# Reading mutations in a minibinder against a nucleotidyltransferase

The target was a nucleotidyltransferase from Pseudomonadota.

Target sequence: MSDLLNEYLMIKVNDSIRTNPDWELLLRQARGAGVLSRLAFFWKKFRLFSPPQHFAHHLESAETYWLSQKRIVNWELYNLSQVFKLLNIRLILLKGTAYSASGLNAGLGRVFSDIDILVPKHQLKEVKDALKWYGWFPEPMDNYDQRYYERWMHELPPLRHIKRGTSLDIHHNILPQTCSLYPDAELLLKASINIADTDYWVLAPEDMVLHSASHLFWGGEFENGLRDLSDIDLLLREFSGNDPSFWQNLHNRAKVLGLGKPLFYALRYATKLLDTPIPDSVILASAIYAGRSKNRVMDYLFLQALKPYHSSCVNSLTGFARWLLFLRSHWLKMPLYILLPHLFRKAWLRLAGNTEKT

Starting binder sequence: SKPFNLMEFAKDLFKWVEQDDDKKIIKAIKEFIEFLKEELSKTQREYAENPKEYLKYKIRRLKEAIKQLEKLLKELESD

Structure prediction before any mutation:
């Protein structure tokens, strides 16, 4: 009963001629999960499967689109770097933009939506004001949403370039200050690494993994959940292959940042869904966050939530699991008295049908 | 006695999951299953009186939800 797409996101050679998978179903699942262009690189660079011509056509089209996006993003990064140079502030890239700019496997074919960057909290106003001179303005929002962002969130409201239309998210940490797992952002900033021959900076390898794990398992939004897990799988494989100390460094860094719980879930579901080759000692070290009933409940929820966003993959409880995890993420990050009035009418009662009319 | 409160269920579930409190987790899931079974019965009676397509779909979704949660409950209790 595993989803066809999960099989093709594993780093393994698939005997496509012998298995003759349902290529049309795979195409639809890969589009729904936002990983079609990633599969193009699994085909061409990693040589993991042999698609028929009509599927190969779709992969090539997705790759071409991705290359077009990459050119646009590279132009935006150049423009941002010129502003940040004038301010003498590091342009620290996050998420998919960081992976692409670093030349990491997780960046190959990874579709962009926004540019995410990290800025020290005390420099946010200076950066925001400077960016206005270069065409970056907040998207319109009502006073409630604006106060919500300013008071409770770890990032500014999104900026949009008035002429080019690109969206920019400026973060000052990777989790909100109301979150019990709130890490020390100065440790992330201090460890950031310059990308050779560029004016760009990225998080240290361990911090990239921990940021992605925190975003996925504390974030509560799973539209791209499987893609994000695939990011983590690819980062773990590449970083551990490059540095024999990586696993020990990751463990130690998670402890320093207080991010052991997100890391536990990342390691667990990367192994379960993508067969990530994680040493037994690393798995054992993360087990301090395990629990018999905890693991069964959270497996139930995350394995549903991480299904591709496609009707062929989901069942009636997938939406309920995603809804519960959305609530969990808000309770992990904010007091209930702010949350309950906003979310009550949209409760899981949808799974039970038309409860809004009763 | 007390009507089922879905938001209270969700908050309590994650509290007890964080504590790894097997007994309270099992109790919460049993209560939720009973709530869903009651909803299923009500929806089946509505469908018998007025067989609308959306009620048939709701019945199917409730049956599937109960089946999946009973599987989870069996796993929790099998220790």
């Amino acid at each position: 009963m595993s989803d066809l797409l999960n099989e093709y996101l594993m780093i393994k050679v698939n005997d496509s001629i012998r298995t003759n998978p349902d290529w049309e179903l795979l195409l639809r699942q890969a589009r729904g999960a936002g990983v079609l262009s990633r599969l193009a690189f699994f085909w061409k660079k990693f040589r993991l499967f042999s698609p028929p011509q009509h599927f190969a056509h779709h992969l090539e089209s997705a790759e071409t689109y991705w290359l077009s996006q990459k050119r646009i993003v590279n132009w935006e990064l150049y423009n941002l770097s010129q502003v940040f140079k004038l301010l003498n502030i590091r342009l620290i890239l996050l998420k998919g933009t960081a992976y692409s700019a670093s030349g990491l496997n997780a960046g190959l074919g990874r579709v962009f939506s926004d540019i995410d960057i990290l800025v020290p909290k005390h420099q946010l106003k200076e950066v925001k004001d400077a960016l206005k001179w270069y065409g970056w303005f907040p998207e319109p929002m009502d006073n409630y949403d604006q106060r919500y962002y300013e008071r409770w969130m770890h990032e500014l409201p999104p900026l949009r370039h008035i002429k080019r239309g690109t969206s920019l998210d400026i973060h000052h940490n990777i989790l909100p200050q109301t979150c019990s797992l709130y890490p020390d952002a100065e440790l992330l900033l201090k460890a950031s690494i310059n990308i050779a021959d560029t004016d760009y900076w990225v998080l240290a390898p361990e911090d990239m993994v921990l940021h992605s794990a925190s975003h996925l398992f504390w974030g509560g939004e799973f539209e791209n959940g499987l893609r994000d897990l695939s990011d983590i799988d690819l980062l773990l494989r590449e970083f551990s292959g490059n540095d024999p100390s990586f696993w020990q460094n990751l463990h130690n860094r998670a402890k320093v940042l207080g991010l052991g719980k997100p890391l536990f879930y990342a390691l667990r579901y990367a192994t379960k869904l993508l067969d990530t080759p994680i040493p037994d000692s690393v798995i054992l070290a993360s087990a301090i966050y395990a629990g018999r009933s905890k693991n069964r409940v959270m497996d139930y929820l995350f394995l549903q939530a991480l299904k591709p966003y496609h009707s062929s993959c989901v069942n009636s409880l997938t939406g309920f699991a995603r809804w519960l995890l959305f609530l969990r993420s808000h309770w992990l990050k904010m007091p209930l008295y702010i949350l309950l009035p906003h979310l009550f009418r949209k409760a899981w009662l949808r799974l039970a049908g038309n409860t809004e009319k009763t | 006695s007390k009507p089922f409160n879905l938001m209270e269920f969700a908050k309590d579930l994650f509290k007890w999951v964080e504590q790894d409190d097997d007994k309270k987790i099992i109790k919460a899931i049993k209560e939720f299953i009973e709530f869903l079974k009651e909803e299923l019965s009500k929806t089946q009676r509505e469908y018998a009186e007025n067989p609308k397509e959306y009620l048939k779909y709701k019945i199917r979704r409730l049956k599937e939800a109960i089946k999946q949660l009973e599987k989870l409950l069996k796993e929790l209790e099998s220790d």

All structures and binding outcomes described here were computed, and none was measured in an experiment.

## Trial 1: Leu6Lys and Phe14Tyr

With Leu6Lys and Phe14Tyr in the binder's first helix, computed binding went down. Lys6 kept the leucine's contact with target Trp323 and added Phe320. Tyr14 formed a hydrogen bond to the backbone of target Leu324 but lost the phenylalanine's contact with Met298. Both mutations brought polar groups onto a largely hydrophobic surface, where shedding water may have cost more than the new contacts returned. The starting sequence remained the working design.

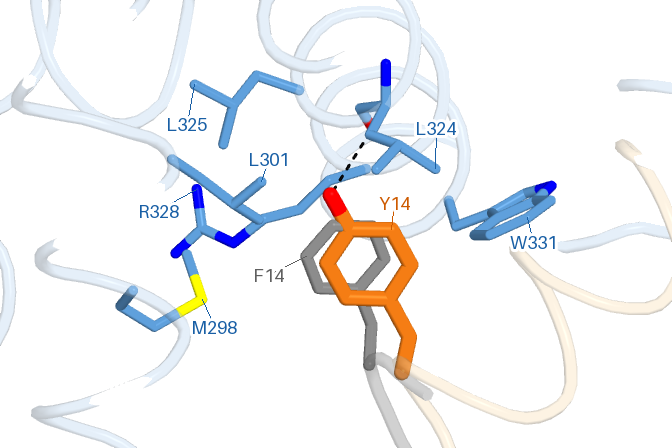
Phe14Tyr, with the old side chain in gray, the new one in orange, and target Met298, Leu301, Leu324, Leu325, Arg328 and Trp331 in blue. Each close-up shows one of several predicted models, with close polar atoms joined by dashes; only those that persist from model to model count as bonds in the text.

## Trial 2: Leu13Ser and Phe14Trp

Leu13Ser and Phe14Trp, also in helix 1, were predicted to impair binding. Neither leucine nor serine at position 13 touched the target consistently, while Trp14, like the tyrosine before it, lost target Met298. The binder shifted, separating its Met7 from target Trp323 and Leu327, and its Val17 from target Val297. The larger ring may have fitted poorly, or serine may have loosened the binder's own packing.

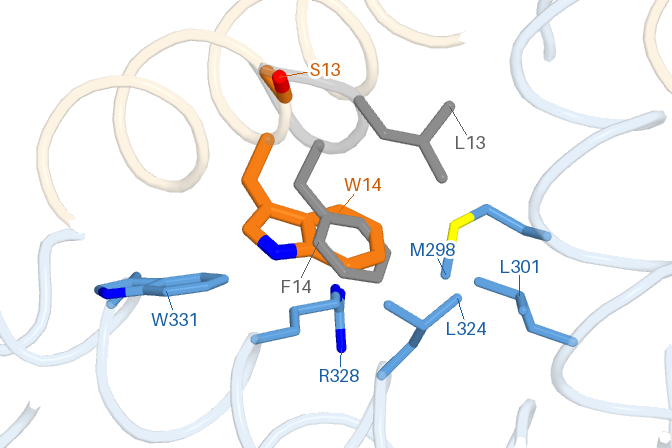
Phe14Trp and Leu13Ser with target Met298, Leu301, Leu324, Arg328 and Trp331.

## Trial 3: Leu13Phe and Glu64Asn

Pairing Leu13Phe in helix 1 with Glu64Asn in helix 3 reduced predicted binding. Phe13 reached target Val297, but Asn64 only grazed target Ser316, to which the glutamate had been hydrogen-bonded. The binder moved again, and despite some new contacts, Met7 and Ala10 lost their hold on target Trp323, Leu327 and Trp331. Either the added bulk or the missing carboxylate could have been responsible.

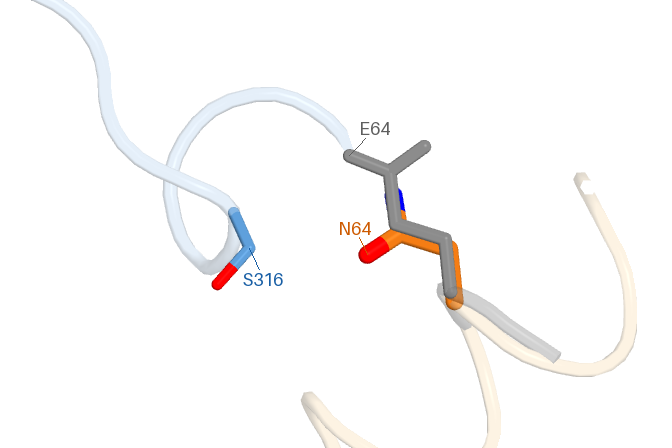
Glu64Asn beside target Ser316, with the old binder laid onto the new pose.

## Trial 4: Ala10Leu and Glu18Asp

The helix 1 mutations Ala10Leu and Glu18Asp gave a large predicted loss. Ala10 had rested against target Trp331, and Glu18 had formed a salt bridge with target Lys261. The variant could not be placed reliably on the target, so its contacts were unknown. Leucine may have been too large for the space beside the tryptophan, and the shorter aspartate may have struggled to reach the lysine.

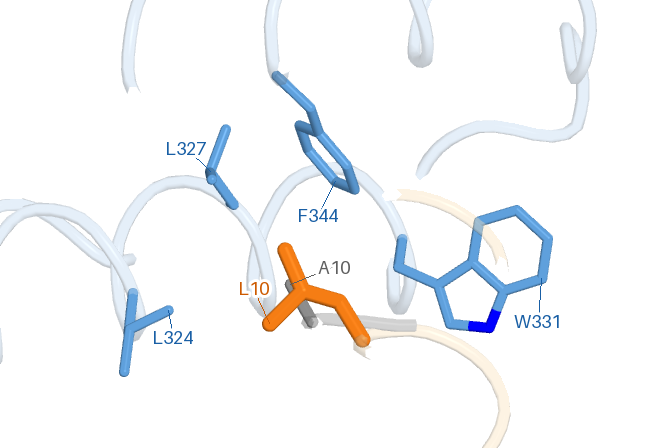
Ala10Leu with target Leu324, Leu327, Trp331 and Phe344.

## Trial 5: Leu36Tyr and Leu69Tyr

After Leu36Tyr in helix 2 and Leu69Tyr in helix 3, predicted binding was essentially unchanged. Position 36 had no lasting target contact in either form, and position 69 exchanged target Tyr300 for Leu317. Binder Glu75 gained a salt bridge with target Arg296, while binder Leu6 and Asp20 lost contacts with target Trp323 and Ser293, respectively. These changes may have offset one another, and the working design stayed as it was.

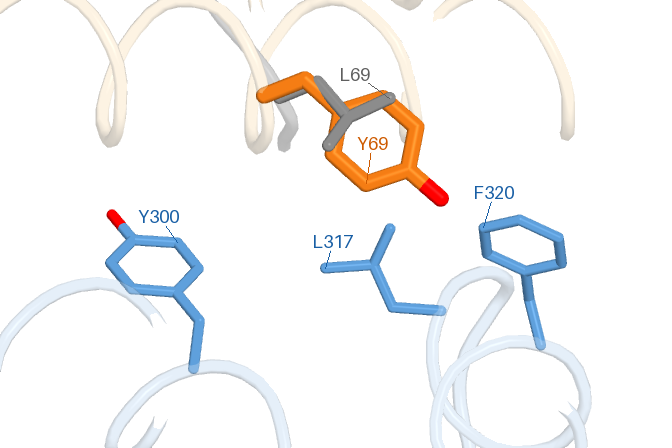
Leu69Tyr with target Tyr300, Leu317 and Phe320.

## Trial 6: Lys11Tyr and Asp20Tyr

Lys11Tyr in helix 1 and Asp20Tyr in the following loop improved predicted binding. Tyr11 retained the lysine's contact with target Trp331 and extended to Leu336. Asp20 had hydrogen-bonded to the target backbone at Arg292, Ser293 and Lys294. Tyr20 instead bonded to the backbone of target Ala290 and lay against Ala290, Gly291 and Ser293.

The broad aromatic surfaces may have outweighed the lost polar contacts, although neither mutation was tested alone. Both entered the working design.

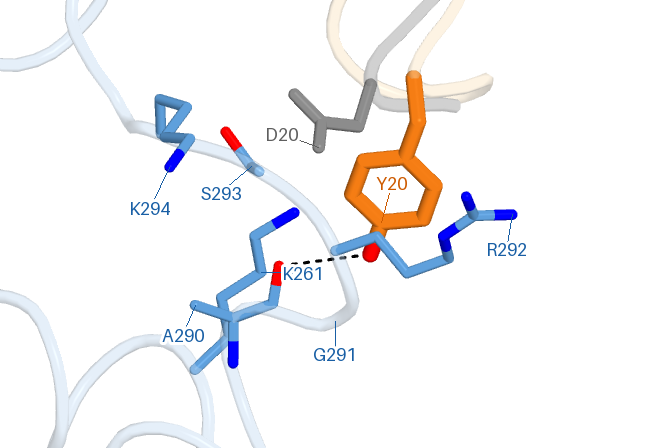
Asp20Tyr with target Lys261 and the stretch from Ala290 to Lys294.

## Trial 7: Ile25Tyr and Arg61Thr

Ile25Tyr in helix 2 and Arg61Thr in helix 3 made predicted binding much weaker. Ile25 had only brushed target Val297, and Arg61 had lain against target Ser316. No dependable arrangement of the new complex emerged. A bulky tyrosine might have disturbed the packing between the binder's helices, while threonine, which is short and less suited to helices, might have lost the serine contact.

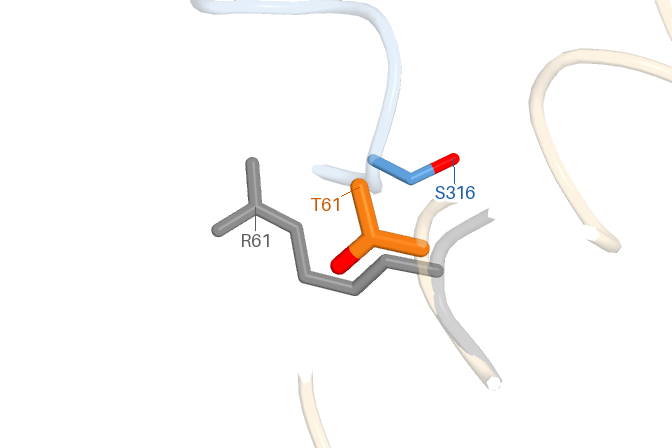
Arg61Thr near target Ser316, with the variant laid onto the earlier design's pose.

## Trial 8: Tyr20Thr and Ala65Val

When Tyr20Thr in the loop was combined with Ala65Val in helix 3, computed binding went down sharply. The binder's position became uncertain, leaving only the old contacts as a guide. Threonine removed the ring that had covered the target loop around Ala290. Valine put a branched side chain where alanine's methyl group had met target Leu317, possibly crowding a close approach.

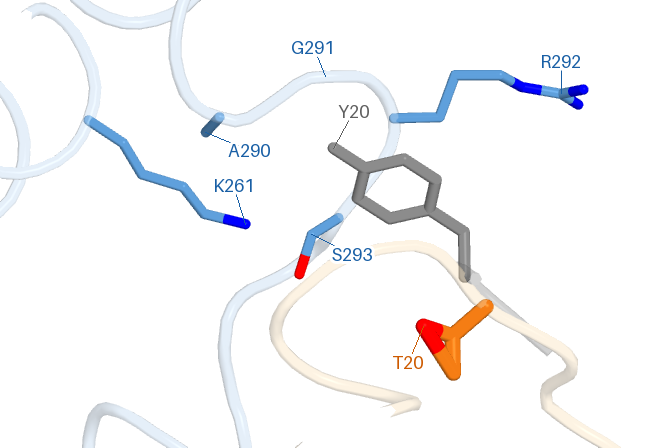
Tyr20Thr with target Lys261 and Ala290 to Ser293, with the variant laid onto the earlier design's pose.

## Trial 9: Leu69Gln and Glu75Lys

Leu69Gln and Glu75Lys, both in helix 3, were predicted to impair binding severely. Leu69 had touched target Leu317 and Glu75 had lain beside target Arg296, but the variant had no trustworthy placement. Glutamine made a hydrophobic contact position polar, and lysine put a positive charge where it could repel the arginine. Either offered a plausible explanation.

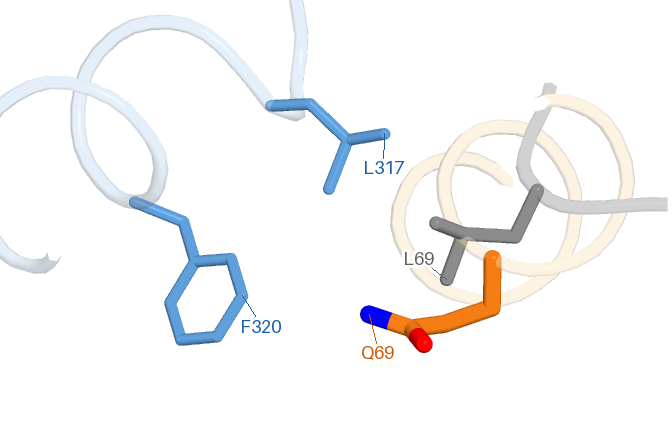
Leu69Gln with target Leu317 and Phe320, with the variant superimposed on the earlier design's pose.

## Trial 10: Tyr11Lys and Glu64Asp

Tyr11Lys, which restored the starting residue in helix 1, and Glu64Asp in helix 3 produced a predicted gain. Lys11 gave up target Leu336 but still touched Trp331. Asp64 kept the glutamate's contacts with target Ser316 and added a hydrogen bond to its backbone. Nearby, binder Gln68 gained a hydrogen bond to target Gln304.

The shorter acid may have held its carboxylate at a better distance from the target loop, though a contribution from Lys11 could not be excluded. Both mutations were carried forward alongside Tyr20.

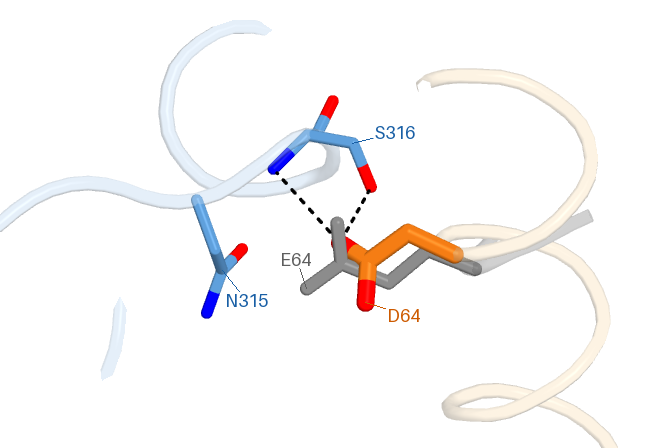
Glu64Asp with target Asn315 and Ser316.

## Trial 11: Asp64Arg and Leu76Tyr

With Asp64Arg and Leu76Tyr in helix 3, predicted binding was weaker. Arg64 lost the aspartate's hydrogen bonds and merely skimmed target Asn315, Ser316 and Leu317. Leu76 had leaned on target Arg296 and Val297, whereas Tyr76 hydrogen-bonded to their backbone and also engaged target Lys294. Binder Phe9 and Val17 meanwhile lost target Phe320 and Val297, respectively. The new hydrogen bonds apparently did not make up for these losses.

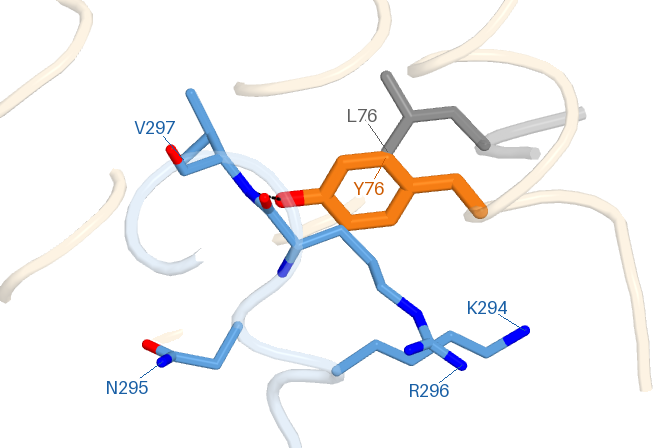
Leu76Tyr with target Lys294, Asn295, Arg296 and Val297.

## Trial 12: Ile25Met and Asp64Leu

Ile25Met in helix 2 and Asp64Leu in helix 3 greatly reduced predicted binding. The modelled complex was too uncertain to show new contacts. Leucine resembles aspartate in shape, but its side chain cannot hydrogen-bond to target Ser316. As with asparagine and arginine, the result was consistent with a preference for an acid at position 64. Replacing Ile25, despite its marginal contact with target Val297, may also have mattered.

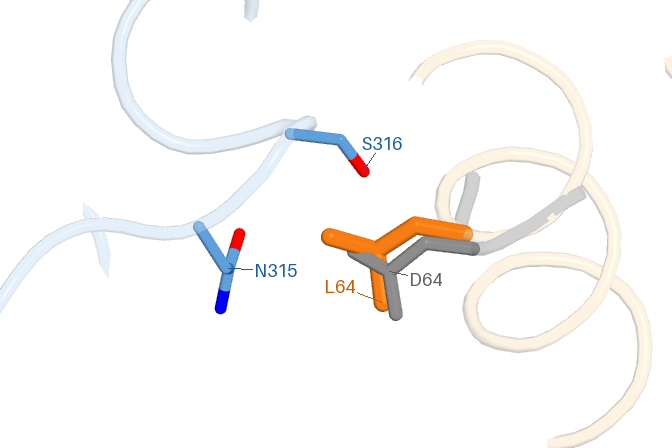
Asp64Leu with target Asn315 and Ser316, with the variant laid onto the earlier design's pose.

## Trial 13: Phe32Trp and Leu69Met

Phe32Trp in helix 2 and Leu69Met in helix 3 brought a large predicted loss. Trp32 kept target Phe320 and added Leu317, while Met69 kept target Leu317 and added Tyr300. Only the contact between binder Asp79 and target Lys294 disappeared. The contacts did not explain so large a drop, and touching more target residues evidently did not ensure a better design.

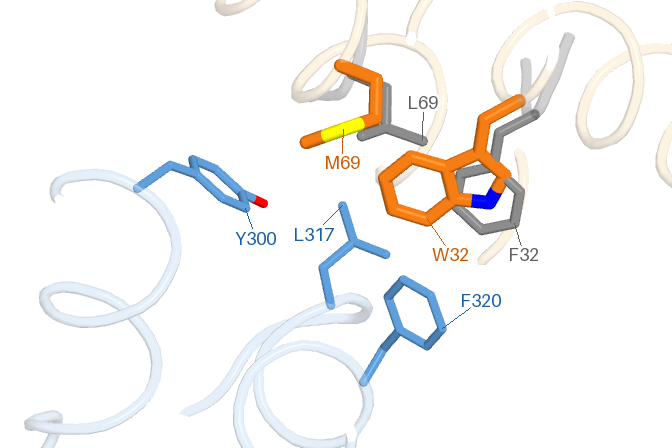
Phe32Trp and Leu69Met with target Tyr300, Leu317 and Phe320.

## Trial 14: Ala10Val and Gln68Glu

After Ala10Val in helix 1 and Gln68Glu in helix 3, computed binding went down steeply. Val10 met target Leu327 in place of Trp331. Glu68 stayed near target Leu317 but lost the glutamine's hydrogen bonds to target Tyr300, Gln304 and Asn315. The binder shifted, and helix 1 lost contacts with target Phe320 and Trp323.

Glutamine's amide both donates and accepts hydrogen bonds, whereas a carboxylate only accepts, which may have broken the network. Valine, like leucine earlier, may also have crowded position 10.

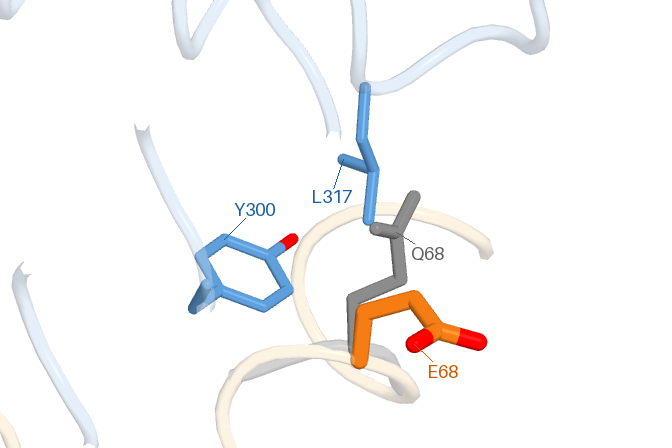
Gln68Glu with target Tyr300 and Leu317, with the old binder laid onto the new pose.

## Trial 15: Leu6Pro and Ala28Leu

Leu6Pro in helix 1 and Ala28Leu in helix 2 were predicted to improve binding. Position 6 moved from target Phe320 to Trp323, and position 28 had no steady target partner before or after. Binder Phe9 gained target Leu324, and the backbone of binder Arg61 hydrogen-bonded to target Ser316, although Tyr20 lost its bond to target Ala290.

Proline is often tolerated near the start of a helix and sits well against aromatic rings, while Leu28 may have filled space within the binder. Their effects were not separated, and both joined the working design.

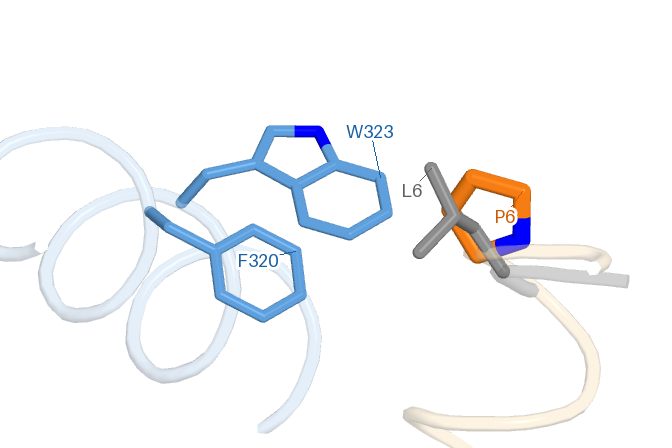
Leu6Pro with target Phe320 and Trp323.

## Trial 16: Met7Leu and Leu72Asp

Met7Leu in helix 1 and Leu72Asp in helix 3 left predicted binding far weaker. Met7 had covered target Trp323 and Leu327, and Leu72 had lain against target Arg296 and Tyr300. The variant could not be positioned with confidence. Even with an arginine nearby, aspartate was probably a poor substitute for hydrophobic packing, and the branched Leu7 may have lacked methionine's reach. Neither mutation was kept.

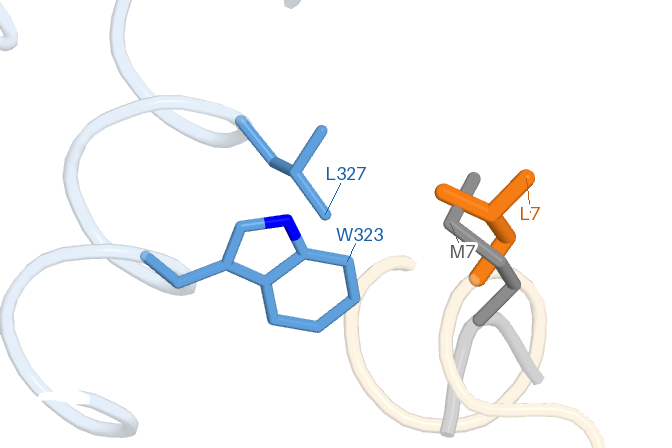
Met7Leu with target Trp323 and Leu327.

## What this target wants from a binder

The best design came from trial 15. It carried Leu6Pro, Asp20Tyr, Ala28Leu and Glu64Asp, and its predicted binding was much stronger than that of the start.

Final binder sequence: SKPFNPMEFAKDLFKWVEQYDDKKIIKLIKEFIEFLKEELSKTQREYAENPKEYLKYKIRRLKDAIKQLEKLLKELESD

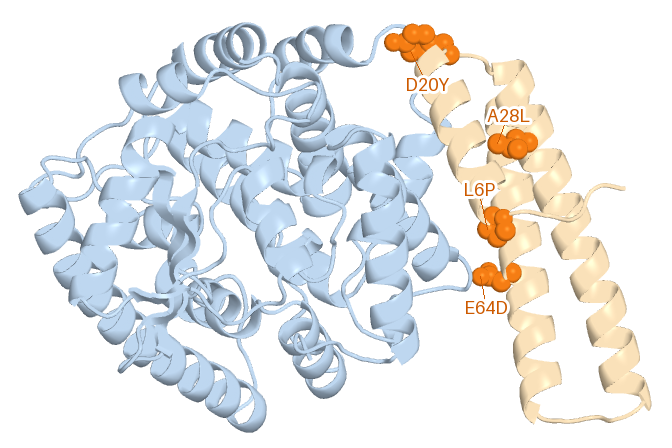
The final complex, with the target in pale blue, the binder in pale orange, and side chains that differ from the start as orange spheres.

The predictions favored a closely fitted hydrophobic face on helix 1: Pro6 and Met7 against target Trp323, a small Ala10 against Trp331, and Phe14 among target Met298, Leu301, Leu324, Arg328 and Trp331. The best design also placed Tyr20 against the target loop at Arg292 and Ser293, and Phe32 against target Phe320.

On helix 3, they favored a short acid at position 64 for target Ser316, and an amide at 68 for target Tyr300, Gln304 and Asn315. Nonpolar side chains completed this face, with Ala65 and Leu69 on target Leu317, and Leu72 and Leu76 along target Arg296.

Because mutations came in pairs, each preference remained an inference. Within that limit, the predictions argued against enlarging binder Ala10 or Ala65, replacing Phe14 or Ile25, removing the acid at 64, charging position 68, or putting polar side chains at 69 and 72.